Nanobody substitutions at the surface of a cyanobacterial response regulatory domain

The target is a response regulatory domain-containing protein from Cyanobacteriota. Its site spans helices and neighbouring loops, where hydrophobic side chains lie among charged ones. All structures and binding effects described here are predicted by computation and have not been measured in the laboratory.

Target sequence: MSTTLMGTILIVEDTLSELELMSHYLRESGYNVINAIGAKEALNKVLEQKPDVIVTDVVMPGMSGFELCRRLKTHPVTEKIPIVICSSKNQEIDRLWGMKQGADAYLTKPFTREQILRAIKSVAL

Starting nanobody sequence: QVQLVESGGGMVQPGGSLRLSCAASGFTFSSYAMSWVRRAPGKGPEWVSTIFFDGGGTYYADSVKGRFTISRDNAKNTLYLQMNSLKPEDTALYYCARIPPFAVSVTEYDYWGQGTQVTVSS

Here is the predicted structure of the unmutated complex.
């Protein structure tokens, strides 16, 4: 009996409770999940493990999720990996600003299991 | 040396029009989203309008929507605000402001001009 691999998702989130919630949603849906608590750790893990999709928060100490997104999208090794931005900022201008940073999808907090799964499926896998 | 210099303000009667300009220098203008922000006497800054670096995204405060038009000419390093149907409540010092490349919000500004005064009175 064979099983279909759903893919590997890197979650970048500095808030442990948010990280655990997102990881729970995605693992229950059959994804392999890699975690990073900040942008520097995320950059290293992307190069090492080459996830199929990256989900990142915006507001993080040091490098923001927007700077992380732009760096990944301008690097030849990582530029094709889809990026989902998660943010509590829910106005249309905030979404458009995020998309201009190179994001492939924008997910507003709070979100449901179905919303994060739809966002990930819309950009890859 | 980042420089933003506003001009085009003046006195105008209600219902009149003005066009503000902001000359940018000391940075790659075409790489930055820009805003107009105004400060009425005795009040804090009020966001007026934002334009994305490619000119394709323009956004306005509800109080000016339909009356004001933001635009940019990246070849001339210049930001514009066309103000029509001016009202006394539009009286303010108008600033152009630069949004940092990775700002978490379009209301986060790293440089401002000195401002240009717009006065709307009968």
């Amino acid at each position: 009996m064979s099983t279909t691999l759903m893919g590997t998702i890197l979650i970048v989130e500095d808030t442990l409770s948010e990280l655990e919630l997102m990881s729970h949603y995605l693992r229950e849906s059959g994804y392999n999940v890699i975690n990073a608590i900040g942008a520097k750790e995320a950059l290293n893990k992307v190069l090492e493990q080459k996830p199929d999709v990256i989900v990142t928060d915006v507001v993080m100490p040091g490098m923001s999720g927007f700077e992380l997104c732009r760096r990944l999208k301008t690097h030849p090794v990582t530029e094709k990996i889809p990026i989902v931005i998660c943010s509590s900022k829910n106005q249309e201008i905030d979404r458009l600003w995020g998309m201009k940073q190179g994001a492939d999808a924008y997910l507003t907090k709070p979100f449901t299991r179905e919303q994060i799964l739809r966002a990930i499926k819309s950009v890859a896998l | 040396q980042v420089q933003l210099v506003e001009s085009g303000g003046g006195m105008v009667q209600p219902g009149g029009s003005l066009r503000l300009s902001c000359a940018a220098s000391g940075f790659t203008f075409s790489s930055y989203a820009m805003s107009w922000v105004r400060r009425a006497p005795g009040k804090g800054p009020e966001w007026v309008s934002t334009i994305f670096f490619d000119g394709g995204g323009t956004y306005y405060a509800d109080s000016v929507k339909g009356r004001f038009t933001i635009s940019r000419d990246n070849a001339k390093n210049t930001l514009y605000l066309q103000m029509n149907s001016l009202k006394p409540e539009d009286t303010a010092l108008y600033y152009c402001a630069r949004i940092p490349p990775f700002a978490v919000s379009v209301t986060e500004y790293d440089y401002w001009g000195q401002g240009t005064q717009v006065t709307v009175s009968s």

Residues are numbered sequentially along each chain, not by an antibody scheme. At the start, all three of the binder's complementarity-determining regions (CDRs) meet target Trp97, and CDR3 also reaches the target's loops. Each design is made from, and compared with, the best one so far, called the working design.

Incorporating A103M/S105Q is predicted to reduce affinity. In CDR3, Ala103 makes a backbone hydrogen bond to target Trp97, and Ser105 rests against target Lys89. The longer side chains may crowd the interface, but the variant cannot be placed reliably, and neither substitution can be blamed alone.

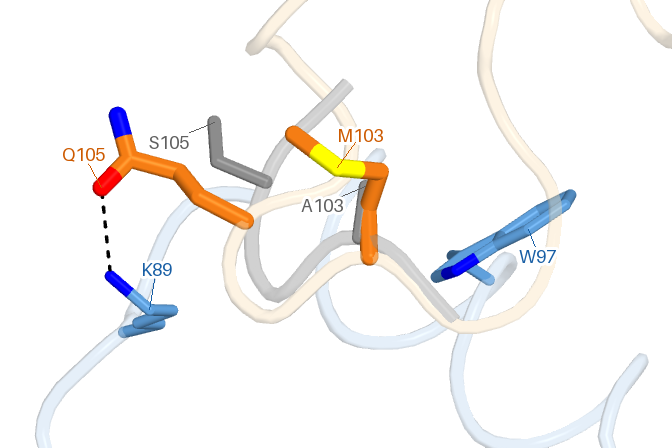
A103M/S105Q beside target Lys89 and Trp97, with old side chains in gray, new ones in orange and target residues in blue. Dashes in these pictures mark polar contacts in a single prediction; the description keeps to bonds found in a majority of the models.

The predicted effect of F53V/A103G is weaker target engagement. Both binder positions contact target Trp97, through the side chain of Phe53 in CDR2 and the backbone of Ala103. No dependable pose emerges, so lost aromatic surface and a looser CDR3 are only possible explanations. The starting sequence remains the working design.

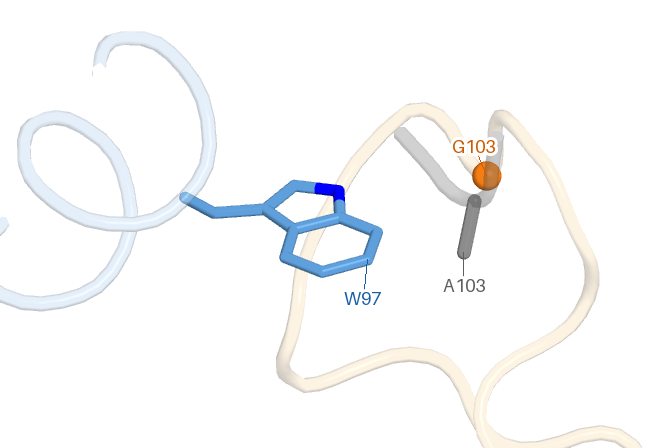
A103G beside target Trp97.

Following V106P, the modelled complex is more stable. Like valine, the CDR3 proline lies against target Ile93 and Trp97, but binder Val104 now reaches target Lys89, and binder Ser105 hydrogen-bonds to target Asp94. Proline restricts the backbone and probably holds these neighbours in a useful position. The substitution is carried forward.

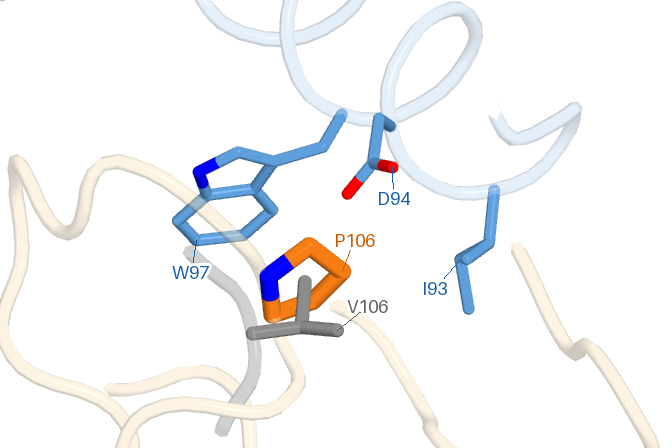
V106P with target Ile93, Asp94 and Trp97.

Incorporating G56D/P101E is expected to boost affinity. In CDR2, Gly56 has no persistent contact, whereas Asp56 forms a salt bridge with target Lys100. In CDR3, Glu101 keeps the backbone hydrogen bond to target Gln101 and adds a salt bridge with target Arg70. Both acids complement positive charges on the target's helices, although their contributions cannot be separated. Both enter the working design.

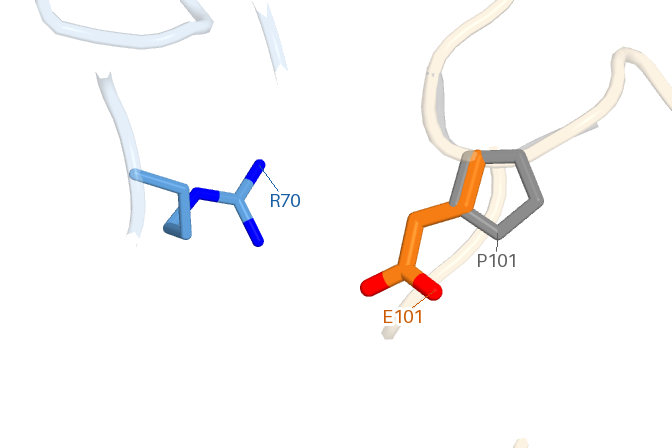
P101E beside target Arg70.

With F52E/I99Q, computed target engagement falls far below that of the working design. Phe52 in CDR2 contacts target Leu96, Trp97 and Lys100, while Ile99 in CDR3 touches the same tryptophan. The variant has no convincing pose, plausibly because polar groups are costly to bury against this largely nonpolar surface. The pair is discarded.

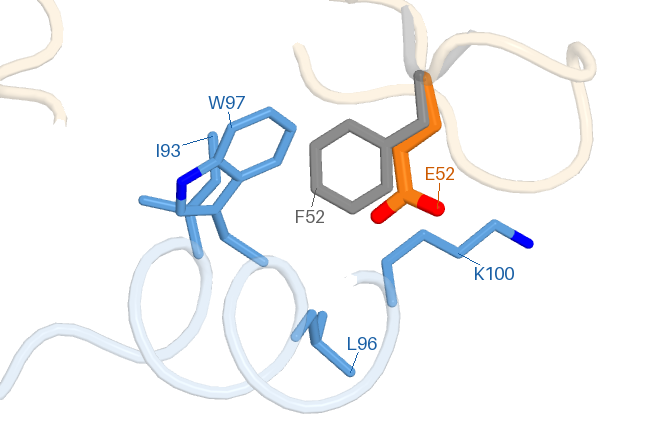
F52E, laid onto the earlier design's pose, with target Ile93, Leu96, Trp97 and Lys100.

Following F53T/V104P, the complex is predicted to be more stable. Binder Thr53 gives up the phenylalanine's contacts with target Trp97 and Lys100, and binder Pro104 keeps target Val59 while losing Val58 and Lys89. Meanwhile, Glu108 in CDR3 gains a salt bridge with target Lys89. That pairing, perhaps with a stiffer loop, may outweigh the lost packing. The substitutions are retained together.

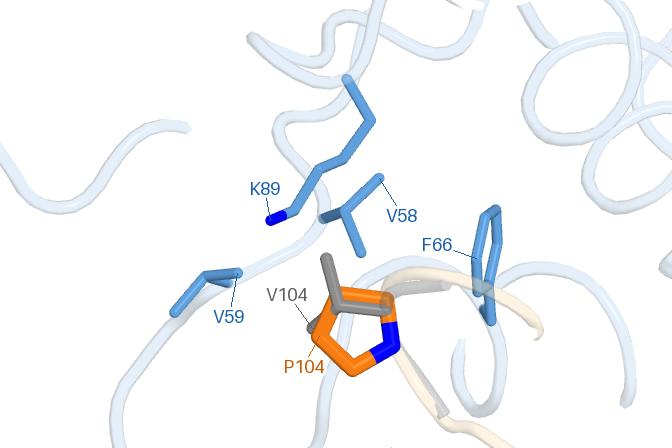
V104P with target Val58, Val59, Phe66 and Lys89.

Incorporating F52W leaves predicted affinity about the same. Tryptophan covers target Leu96, Trp97 and Lys100 just as phenylalanine does, suggesting that either aromatic ring suits the patch and that extra size adds little. The working design keeps Phe52.

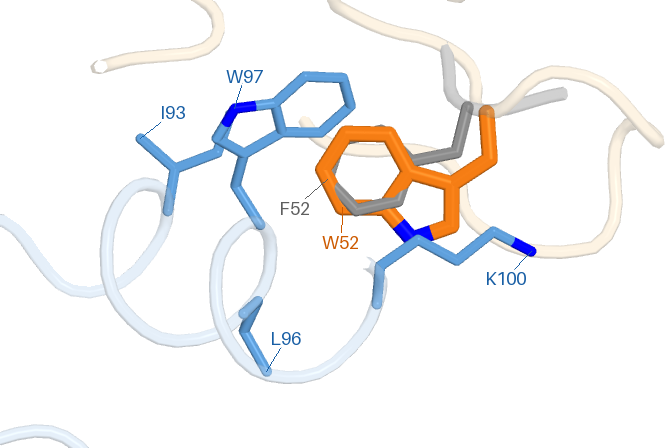
F52W with target Ile93, Leu96, Trp97 and Lys100.

The modelled effect of P106V is a large reduction in target engagement. The restored valine still meets target Ile93 and Trp97, but binder Ser105 loses its hydrogen bond to target Asp94, and binder Glu108 its salt bridge with target Lys89. This supports the inference that proline acts by organising the surrounding loop. Pro106 stays.

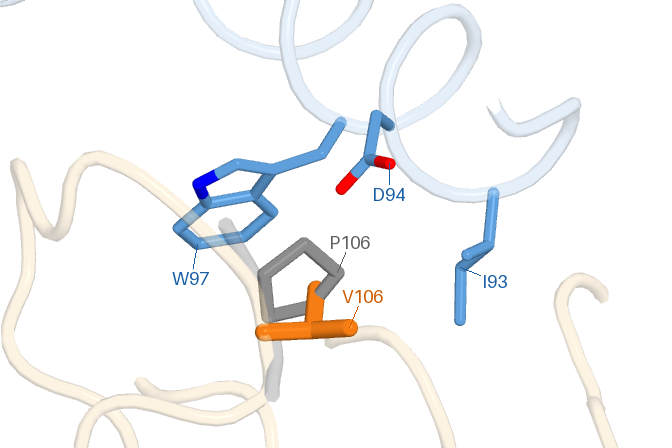
P106V with target Ile93, Asp94 and Trp97.

Following D54S/F102L, the computed complex is far less stable. Serine removes the salt bridge between CDR2 Asp54 and target Lys100. In the working design, CDR3 Phe102 lies against target Phe66, Glu67 and Arg70, of which leucine retains only Arg70. Binder Pro104 also parts from target Val59, and binder Ser105 from target Lys89 and Asp94. Lost charge pairing and a poorly seated CDR3 may both contribute, and neither substitution is kept.

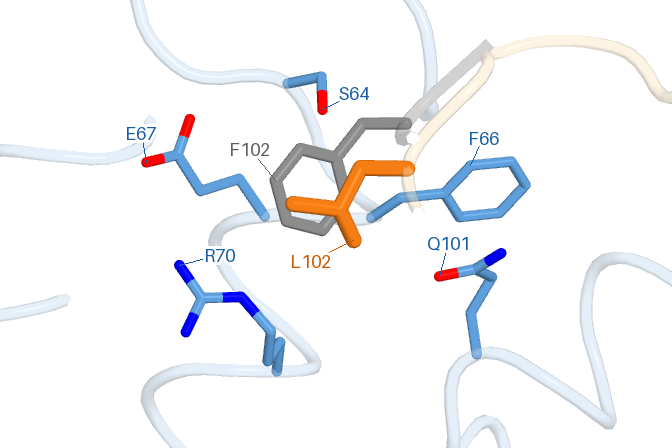
F102L with target Ser64, Phe66, Glu67, Arg70 and Gln101.

Incorporating I99V is not expected to alter affinity appreciably. Valine is shorter by a carbon but remains branched and nonpolar, which appears sufficient to preserve the contact with target Trp97. The working design retains Ile99.

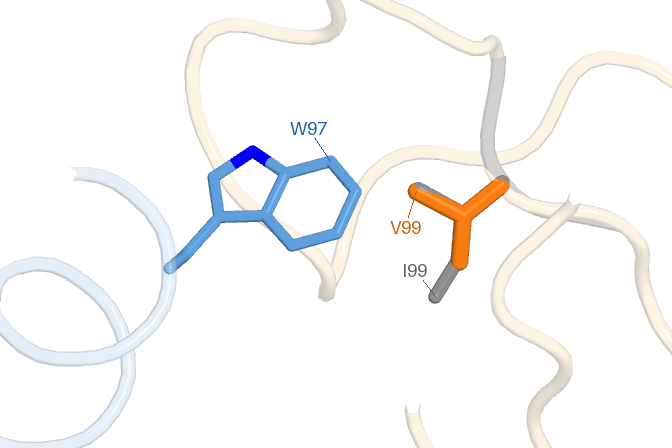
I99V beside target Trp97.

For A103G/P104L, predicted target engagement is greatly reduced. Binder Ala103 supplies the backbone hydrogen bond to target Trp97, and binder Pro104 touches target Val59. Both replacements allow more backbone freedom and could unsettle CDR3, although there is no trustworthy pose in which to check this. The design is set aside.

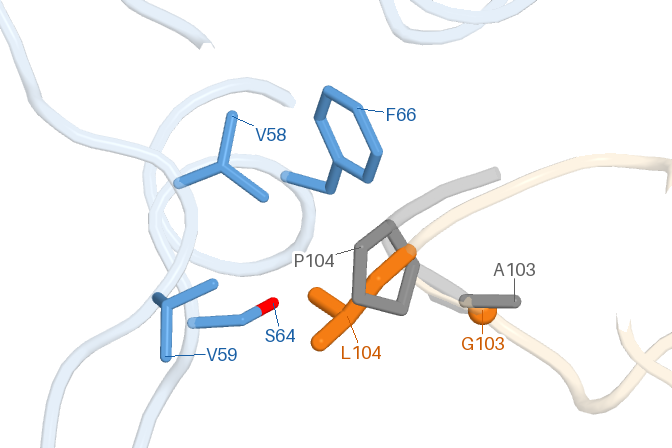
A103G/P104L with target Val58, Val59, Ser64 and Phe66.

Following F102W, the modelled complex is less stable. The larger ring still contacts target Phe66, Glu67 and Arg70, but neighbouring binder Glu101 loses its backbone hydrogen bond to target Gln101. Accommodating tryptophan may displace the loop backbone. Phe102 is kept.

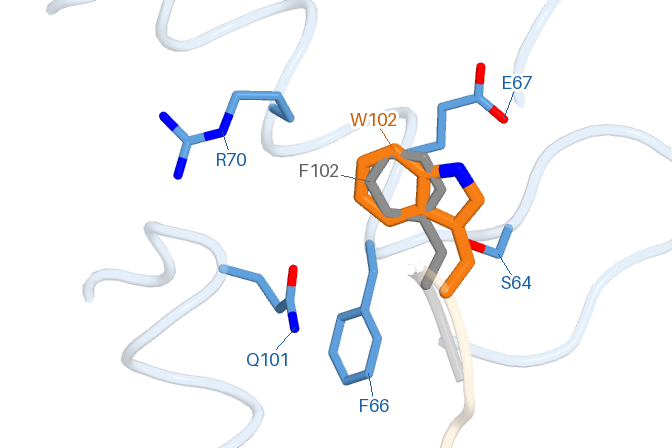
F102W with target Ser64, Phe66, Glu67, Arg70 and Gln101.

Incorporating F52K/E101R is predicted to reduce affinity sharply. Lysine replaces the binder's aromatic cover for target Leu96, Trp97 and Lys100, and arginine replaces the acid paired with target Arg70. The variant's placement is uncertain, but repulsion from the target's positive charges is plausible at both positions. The working design is unchanged.

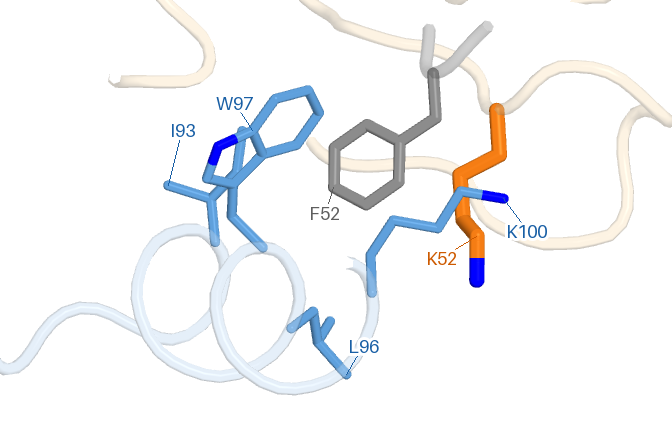
F52K with target Ile93, Leu96, Trp97 and Lys100.

The computed effect of F102I/S105D is much weaker target engagement. Isoleucine lacks the flat ring that meets target Phe66, Glu67 and Arg70. Aspartate might suit target Lys89, but it could also repel target Asp94, the hydrogen-bond partner of binder Ser105. Without a reliable pose these explanations remain tentative, and the pair is not adopted.

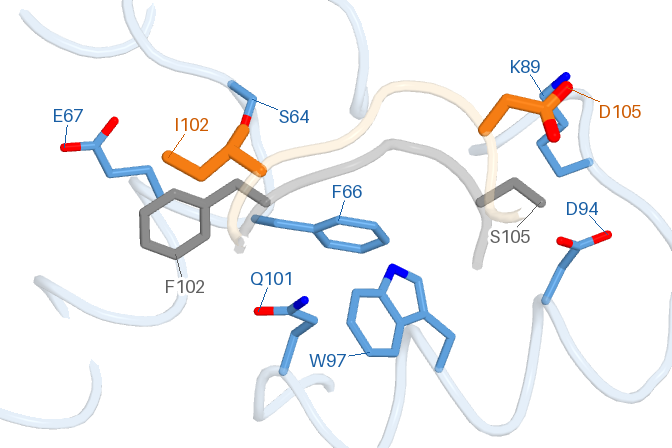
F102I/S105D, laid onto the earlier design's pose, with target residues including Phe66, Glu67, Lys89 and Asp94.

Following A33Y/F102K, the predicted complex is far less stable. Ala33 in CDR1 sits against target Trp97, where tyrosine may not fit, and lysine at binder position 102 would trade aromatic packing for a positive charge near target Arg70. No well-defined pose distinguishes these possibilities, and both substitutions are dropped.

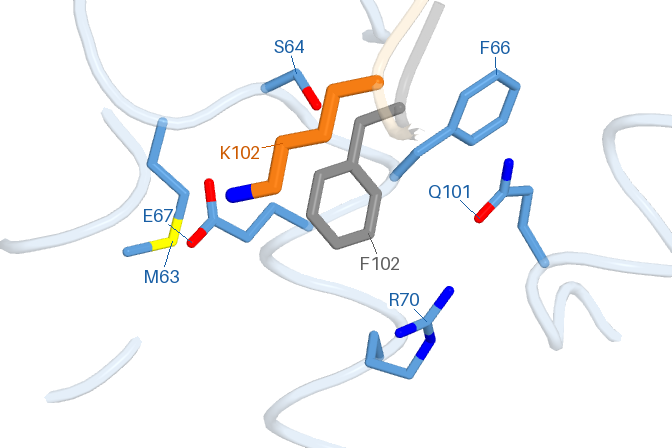
F102K, laid onto the earlier design's pose, with target residues including Phe66, Glu67 and Arg70.

The best design overall carries F53T/G56D/P101E/V104P/V106P. It is predicted to bind far better than the starting nanobody, and its interface is modelled with confidence.

Final sequence: QVQLVESGGGMVQPGGSLRLSCAASGFTFSSYAMSWVRRAPGKGPEWVSTIFTDGDGTYYADSVKGRFTISRDNAKNTLYLQMNSLKPEDTALYYCARIPEFAPSPTEYDYWGQGTQVTVSS

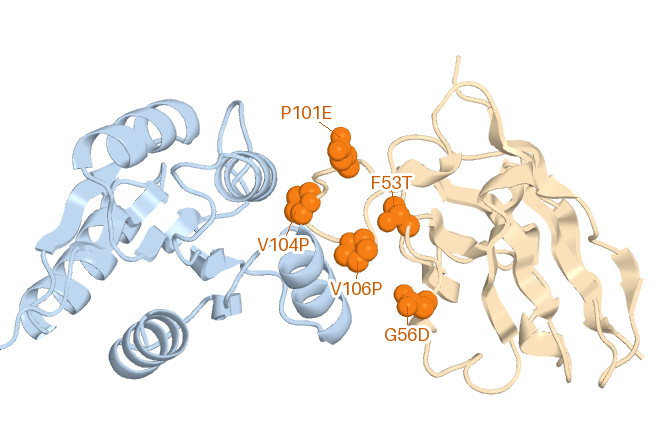
The whole final complex, with the target in pale blue, the binder in pale orange and side chains that differ from the start as orange spheres.

The predictions favor a binder that covers target Ile93, Leu96 and Trp97 with mostly nonpolar side chains. Binder position 52 accepts phenylalanine or tryptophan, and position 99 isoleucine or valine, while Ala33, Trp47, Thr50 and Tyr59 complete the cover. Position 53 need not be aromatic. Against target Phe66, Glu67 and Arg70, phenylalanine is the preferred residue at binder position 102, although only tryptophan is compared with it in isolation.

Around this core, the models favor acids facing the target's basic residues: binder Asp54 with target Lys100, Glu101 with Arg70, and Glu108 with Lys89. Binder Asp56 is retained, but its salt bridge is absent from the final interface. CDR3 appears to do best when compact and constrained, with Ala103 bonding to target Trp97, Pro104 touching target Val59, Ser105 bonding to target Asp94 and, most clearly, proline at position 106. The predictions argue against added bulk at binder position 102 and, on the less direct evidence of paired substitutions, against charged or polar replacements in the hydrophobic core, positive charge near target Arg70 or Lys100, and glycine or a long side chain at binder position 103.